# Side-chain swaps in an antibody against Helicobacter acylphosphatase

The target is acylphosphatase from Helicobacter, a small enzyme that hydrolyses acyl phosphates. The site spans its N-terminus, neighbouring strands, one face of a helix and a loop near the C-terminus.

Target sequence: MIKTLKIKVTGKVQGVGYRKFSKAKADALKITGWSKNLSDGSVEIYAQGDGVHLENFLSLLKTGPIKAQVEDVKFETIADQNFSHFEILE

Starting antibody Fv: VH: EVQLVQSGAEVKKPGASVKVSCKASGYTFTIGHMHWVRQAPGQGLEWIGGIYPGNGYTIYRRKFQGRVTMTADTSTSTVYMELSSLRSEDTAVYYCARDTYSAFAYWGQGTLVTVSS VL: DVQVTQSPSSLSASVGDRVTITCRSSQSLNSLLFRNALSWYLHKPGKAPQLLIYEASKRASGVPDRFSGSGSGTDFTLTISSLQPEDFATYYCMQIYTDTATFGQGTKVEIK

In silico complex, binder last:
């Protein structure tokens, strides 16, 4: 089933290739949405896709790329929004 | 108010196909899933599959894989379910239902499909 | 595939009785992403099914408070605290999880 998640990733997660990592994993899992650096040092991600693929995606986000130090991945199911692809937002 | 209005009853012979429509109103059609559920005489409710009209994503119960096709027309806010290679066991009332909070809060009125020689 | 087993298959009761129906899932419905995605439906001949309870315990809009749901994980219960004449129907639980929806076999509630 398609679900839409709002995700917040905290830790050493900016300037470490985190958004590029998130896009690569999202594309592989057929997840659409976006990832964005927030001013508080966190990464915000909106992710839409199949529920099984989203659970796998959340697990990958807890690991992050080699240079990242992920402290927490918080998420909530939100009302669906339609996305055509996964983007990196500046 | 959310409304789901289905096409009328159908009588088919074994081996034929049937296409049932479900016209939606009262919500953003491209957001959320539409599901199909049937009830054969003397039987319980049986989920057939679902479609996400916003991207055309479909999922079918394994039993129906290869015989069922679901499509959506966003210009008319209508979902279709086509069931092929009909058997007498496919005689049932077919319902469309909208997914809300992982539950089916809104249902169409039902469409009787009768498969007989 | 998740299997959903409902019991009893039928019961007879009088108006005013407390009625309890159980539903057991072969797999826990408490996941990281999905929470208690079990719902209860009332179905009468010639009518569309009606949602009573969603997310195991939440009453749908317009549903009388005599209907309540409880449980988590694999074991779930629908309770009708005081049966009314309009409550004679067949009741179904349904599990919806990642990629499937599965109905229980149904419980027919009949008047004594």
């Amino acid at each position: 089933m398609i679900k839409t998640l709002k995700i917040k990733v905290t830790g050493k997660v900016q300037g470490v290739g985190y958004r590029k990592f998130s896009k690569a994993k999202a594309d592989a899992l057929k997840i659409t949405g976006w990832s964005k650096n927030l001013s508080d040092g966190s990464v915000e991600i909106y992710a839409q896709g199949d529920g099984v693929h989203l659970e796998n995606f959340l697990s990958l986000l807890k690991t992050g790329p080699i240079k990242a130090q992920v402290e927490d991945v918080k998420f909530e199911t939100i009302a669906d929004q339609n996305f055509s692809h996964f983007e990196i937002l500046e | 108010e959310v409304q789901l209005v289905q096409s009328g009853a159908e009588v088919k012979k074994p081996g034929a196909s049937v296409k049932v429509s479900c016209k939606a109103s009262g919500y953003t059609f491209t957001i959320g899933h539409m599901h199909w559920v049937r009830q054969a005489p003397g039987q319980g409710l049986e989920w057939i599959g679902g479609i996400y009209p916003g991207n055309g994503y479909t999922i079918y119960r394994r039993k129906f894989q290869g015989r069922v096709t679901m499509t959506a027309d966003t210009s008319t806010s209508t979902v279709y379910m086509e069931l092929s290679s009909l058997r007498s066991e496919d005689t049932a009332v077919y319902y469309c239902a909208r997914d809300t909070y992982s539950a089916f809060a809104y249902w169409g009125q039902g469409t009787l499909v009768t498969v007989s020689s | 595939d998740v299997q959903v087993t409902q019991s009893p298959s039928s019961l007879s009761a009088s108006v005013g009785d407390r009625v309890t129906i159980t539903c057991r899932s072969s797999q826990s419905l408490n996941s990281l992403l999905f929470r208690n995605a079990l719902s209860w439906y009332l179905h009468k001949p010639g009518k569309a099914p009606q949602l009573l309870i969603y997310e195991a315990s939440k009453r749908a809009s317009g549903v009388p408070d005599r209907f309540s749901g409880s449980g988590s994980g694999t074991d779930f219960t629908l309770t009708i605290s005081s049966l009314q004449p309009e409550d004679f129907a067949t009741y179904y639980c349904m599990q919806i999880y990642t990629d499937t929806a599965t109905f229980g076999q149904g419980t027919k509630v009949e008047i004594k």

Every structure and outcome here comes from a computer prediction, and none has been measured at the bench. Numbering runs sequentially along each chain. Antibody residues are marked VH or VL, and unmarked residues belong to the target. Each variant is built on and compared with the parent sequence, the best design up to that point.

## VH I31Y

VH Ile31, in CDR-H1, rests against Asp80 and Gln81 in the target's loop. What does tyrosine do there?

The variant comes out behind in the prediction and is dropped. It has no reliable pose, so crowding by the larger ring is only a guess.

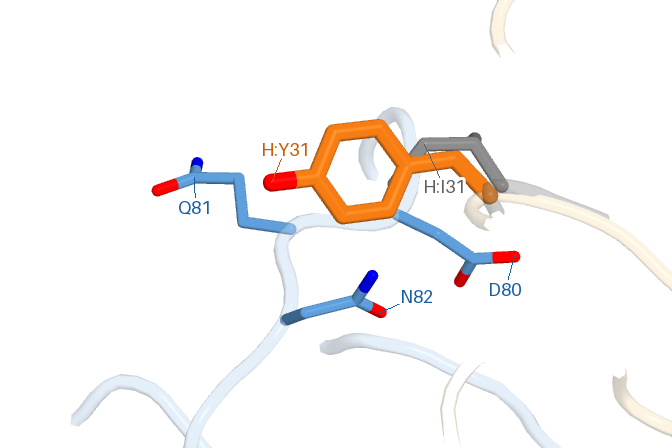
VH I31Y is overlaid on the parent's pose, with the old side chain gray, the new one orange, and target Asp80, Gln81 and Asn82 blue. Here and below, any dashes link polar atoms that lie close in one sampled model; the description keeps to bonds found in a majority of the models.

## VL A37L and VL T98L

VL Ala37, in CDR-L1, has no steady partner, while VL Thr98, in CDR-L3, touches Val52 and shares a backbone hydrogen bond with Met1. What if both become leucine?

The pair is expected to enhance affinity and joins the parent sequence. VL Leu37 reaches Lys3, VL Leu98 only grazes Val52, and VH Tyr101 now meets Ile78. Added nonpolar contact may help, but this variant cannot divide the credit.

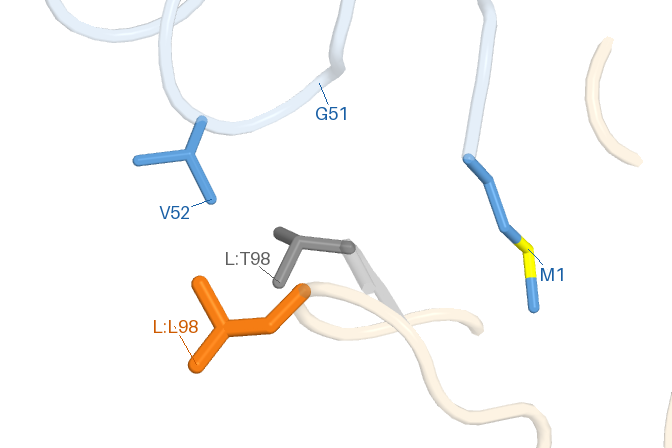
VL T98L is shown with target Met1, Gly51 and Val52.

## VL I96V and VL L98T

In CDR-L3, VL Ile96 brushes Met1 and Lys3, and VL Leu98 brushes Val52. How do the smaller valine and threonine compare?

They bring a large predicted loss, and the parent sequence stands. No dependable pose emerges to show which swap is responsible.

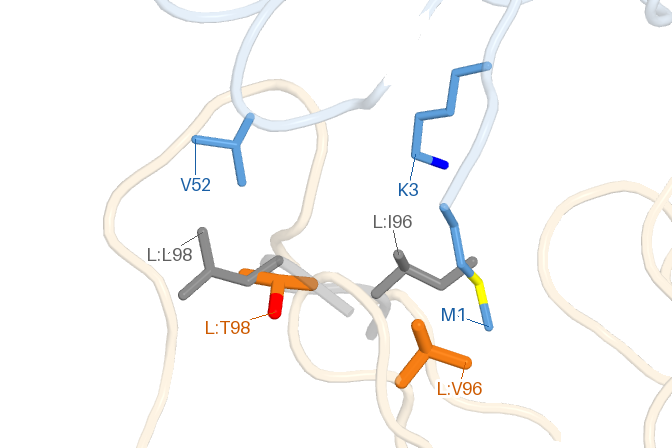
VL I96V and VL L98T appear with target Met1, Lys3 and Val52.

## VL N36L

VL Asn36, in CDR-L1, makes no lasting contact with the target. What happens with leucine?

This variant is a poorer predicted binder and is set aside. VL Leu36 lies against the target's Glu55 and Phe75, but the antibody sits differently, which may cost more than those contacts return.

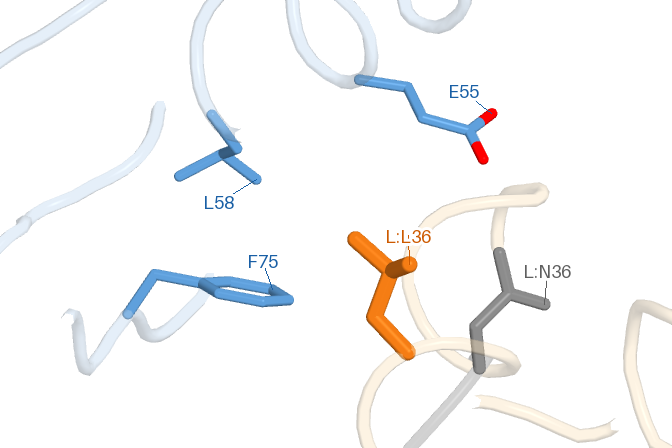
VL N36L is shown with target Glu55, Leu58 and Phe75, with the parent overlaid on the new pose.

## VH I31K and VL T100A

VH Ile31 contacts Asp80, Gln81 and Asn82, and VL Thr100, in CDR-L3, skims Met1. What follows when they become lysine and alanine?

The variant falls far behind in the prediction, has no trustworthy pose and is dropped. As with tyrosine, the target's loop may prefer compact isoleucine, though the VL swap could also be responsible.

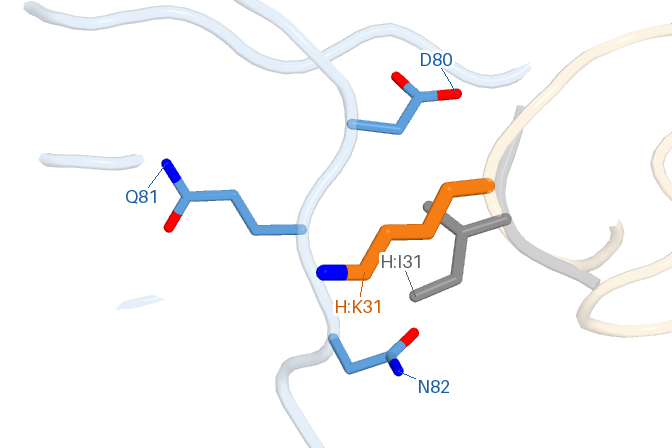
VH I31K is drawn with target Asp80, Gln81 and Asn82.

## VL E55A

VL Glu55, in CDR-L2, lies against Glu76 and hydrogen-bonds to the Thr77 backbone. What does trimming it to alanine do?

The result is a predicted gain, and the swap is carried forward. VL Ala55 makes only glancing contact with Thr77. Removing a negative charge beside Glu76 probably outweighs the lost hydrogen bond.

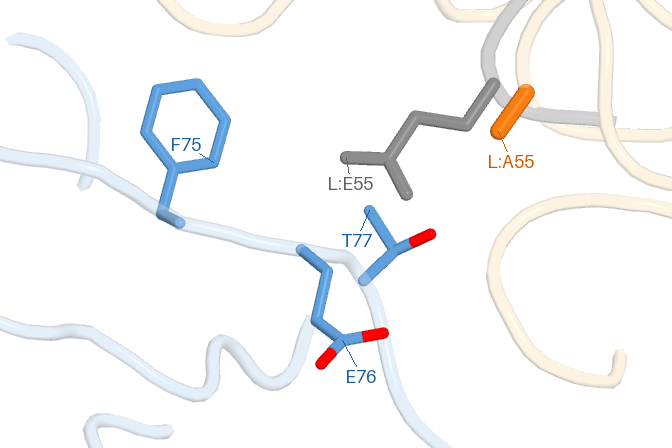
VL E55A is shown with target Phe75, Glu76 and Thr77.

## VL L98T

VL Leu98 lightly touches Met1 and Val52. How does a return to threonine fare on its own?

It is expected to reduce affinity, so leucine stays. Threonine regains the backbone bond to Met1 and closer contact with Val52, but VH Ile59 leaves Met1 and VH Tyr101 leaves Thr77. Leucine may therefore help through the way it seats the whole antibody.

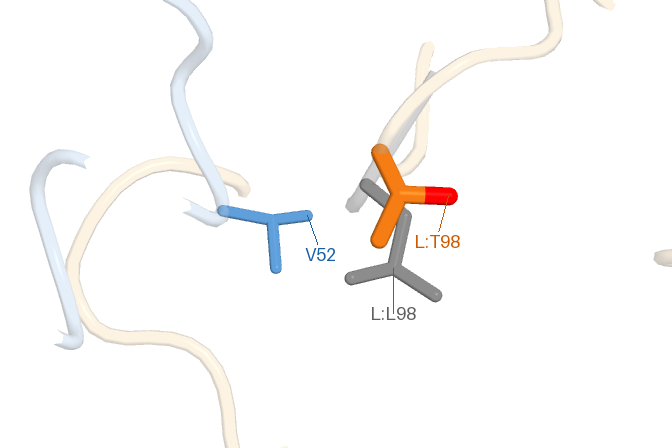
VL L98T appears with target Val52.

## VH S102V and VL L32D

VH Ser102, in CDR-H3, hydrogen-bonds to Lys3. VL Leu32, in CDR-L1, leans on Leu58 and Lys62 in the helix and makes a backbone hydrogen bond to the target's Glu55. What if they become valine and aspartate, respectively?

A much poorer predicted binder results, with no reliable pose, and neither swap is kept. Valine adds bulk without a hydroxyl, and aspartate brings charge toward nonpolar Leu58, so either could be the cause.

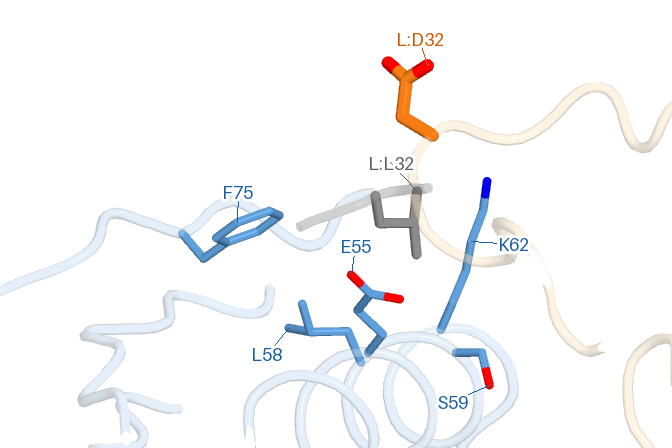
VL L32D is drawn with target Glu55, Leu58, Ser59, Lys62 and Phe75.

## VL I96V

VL Ile96 just reaches Met1 and Lys3. What does valine, one carbon smaller, do by itself?

The prediction is about level, and the parent sequence is unchanged. VL Val96 still grazes Lys3, so the missing carbon seems to matter little. This suggests that the earlier paired loss owed more to VL L98T or to the combination.

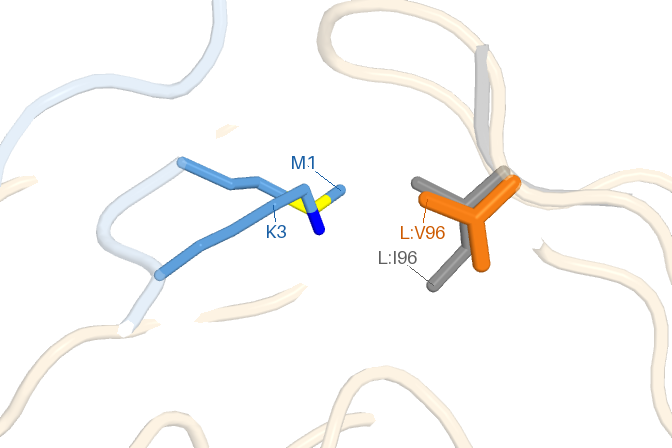
VL I96V is shown with target Met1 and Lys3.

## VH S102K

VH Ser102 forms a hydrogen bond with Lys3. How does lysine compare?

It comes out far behind in the prediction and is discarded. There is no dependable pose to inspect, but both this and the valine variant would fit with limited room here. Lysine may also repel Lys3.

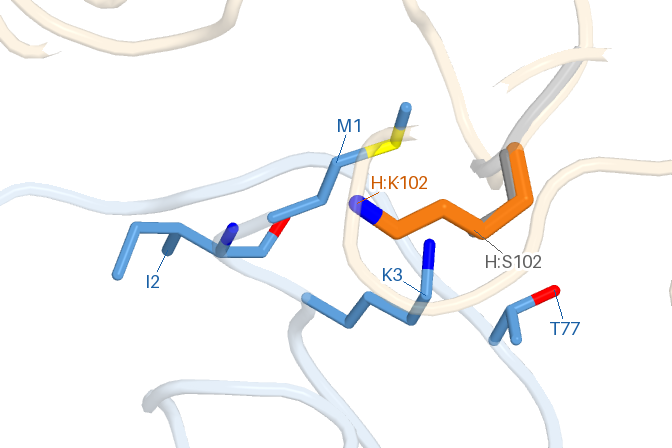
VH S102K is overlaid on the parent's pose with target Met1, Ile2, Lys3 and Thr77.

## VL L32K and VL T100L

VL Leu32 sits on Leu58 and Lys62, while VL Thr100 has slight contact with Met1. What comes of lysine at the first position and leucine at the second?

The predicted loss is large, and the parent sequence stays. VL Lys32 touches Phe75 but lies near the like-charged Lys62, and VL Leu100 finds no steady partner. Both charges have now fared badly at VL position 32, suggesting a nonpolar preference, although neither was tested alone.

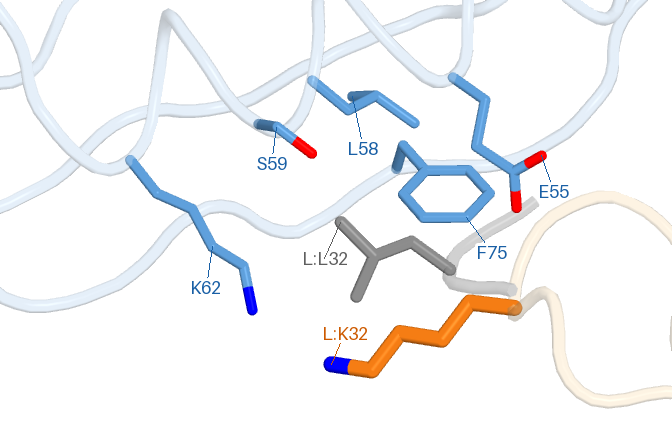
VL L32K appears with target Glu55, Leu58, Ser59, Lys62 and Phe75.

## VH I59F

VH Ile59, in CDR-H2, is one of several residues around Met1. What does phenylalanine do in its place?

The swap is expected to reduce affinity sharply and is not kept. The ring still touches Met1, but framework VH Trp47 no longer does, and VH Tyr101 loses Thr77. The extra bulk probably disturbs a close fit, and new contacts elsewhere do not compensate.

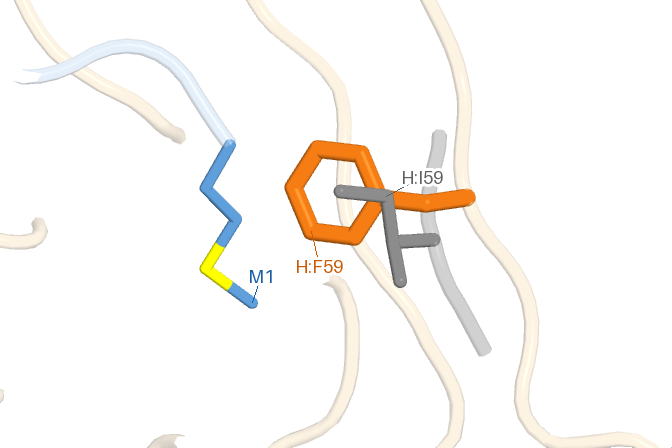
VH I59F is shown with target Met1.

## VH H33S

VH His33, in CDR-H1, presses on Met1 and hydrogen-bonds to the Ile2 backbone. What happens with serine?

The variant is a far poorer predicted binder, so histidine remains. No trustworthy pose is found, but serine is probably too short to do both jobs.

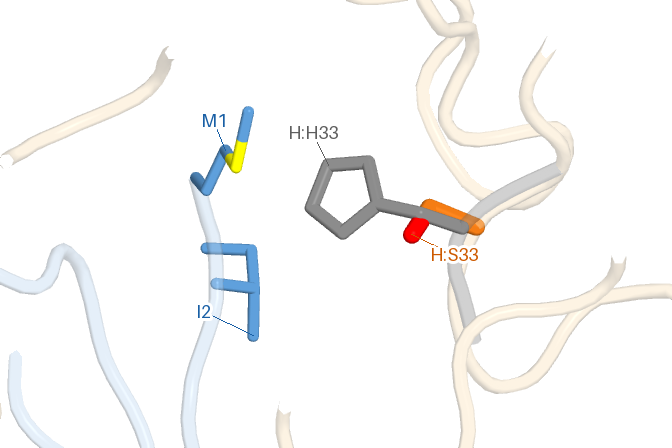
VH H33S is overlaid on the parent's pose with target Met1 and Ile2.

## VL N36L on the parent carrying VL E55A

VL Asn36 still has no steady target contact. How does leucine fare in the current parent sequence?

This time it comes out ahead in the prediction and is kept. VL Leu36 settles on Phe75, joined by VL Leu33, while VH Ser102 loses its bond to Lys3. Covering the aromatic ring plausibly explains the gain. The two parents differ only by VL E55A, so a swap's value can depend on one other residue.

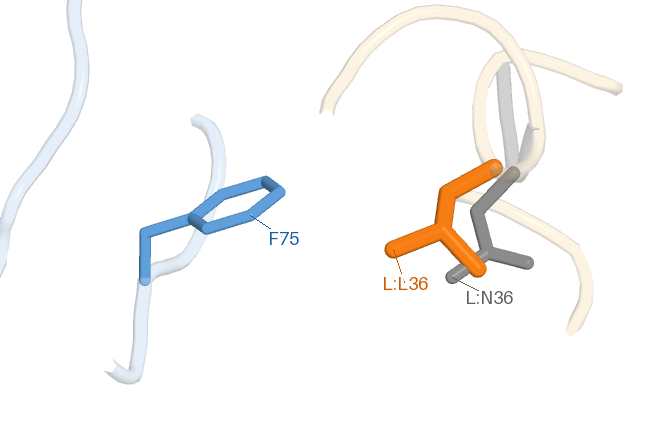
VL N36L is drawn with target Phe75.

## VH H33D and VL L98D

VH His33 contacts Met1 and Ile2 and bonds to the Ile2 backbone, while VL Leu98 skims Met1 and Val52. What if both become aspartate?

A large predicted loss follows, and both swaps are dropped. VH Asp33 keeps the hydrogen bond but loses the ring's packing, VL Asp98 grazes Val52, and VH Ile59 leaves Met1. Together with the serine result, this suggests that the ring matters, though the two aspartates' effects cannot be separated.

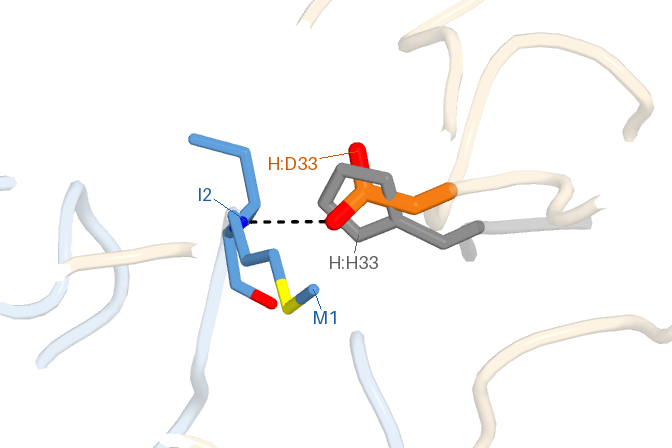
VH H33D appears with target Met1 and Ile2.

## The resulting design

The best design overall carries VL N36L, A37L, E55A and T98L, and it is a far better predicted binder than the start.

Its sequence: VH: EVQLVQSGAEVKKPGASVKVSCKASGYTFTIGHMHWVRQAPGQGLEWIGGIYPGNGYTIYRRKFQGRVTMTADTSTSTVYMELSSLRSEDTAVYYCARDTYSAFAYWGQGTLVTVSS VL: DVQVTQSPSSLSASVGDRVTITCRSSQSLNSLLFRLLLSWYLHKPGKAPQLLIYAASKRASGVPDRFSGSGSGTDFTLTISSLQPEDFATYYCMQIYLDTATFGQGTKVEIK

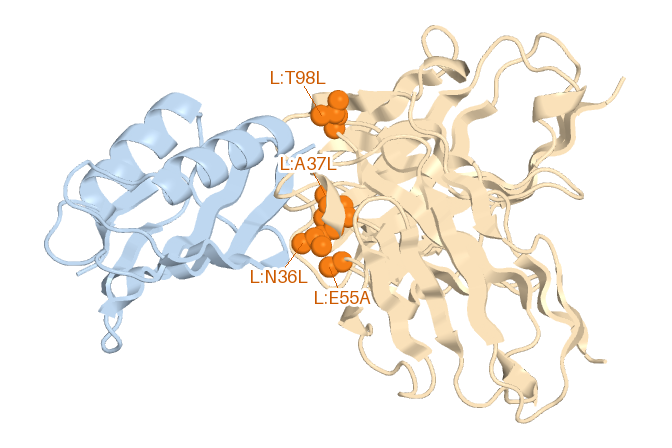
The whole complex is shown with the target pale blue, the antibody pale orange and the side chains that differ from the start as orange spheres.

## What this target wants from a binder

The predictions favor a close fit around Met1 and Ile2, supplied by the rings of VH His33, His35, Trp47 and Tyr52 and by branched VH Ile59. Compact VH Ile31 suits the loop from Asp80 to Asn82, while VH Tyr101 holds Thr77 and Ile78.

Across the helix and strands, they favor nonpolar side chains: VL Leu32 on Leu58, VL Leu33 and Leu36 on Phe75, and VL Leu98 near Val52. Beside acidic Glu76, which forms a salt bridge with VL Lys58, they prefer small, neutral VL Ala55 to glutamate.

They argue against bulky replacements at VH positions 31, 59 and 102, and against losing the VH His33 ring. With less certainty, since those swaps came in pairs, they also disfavor charge at VL position 32 and an acidic side chain at VL position 98.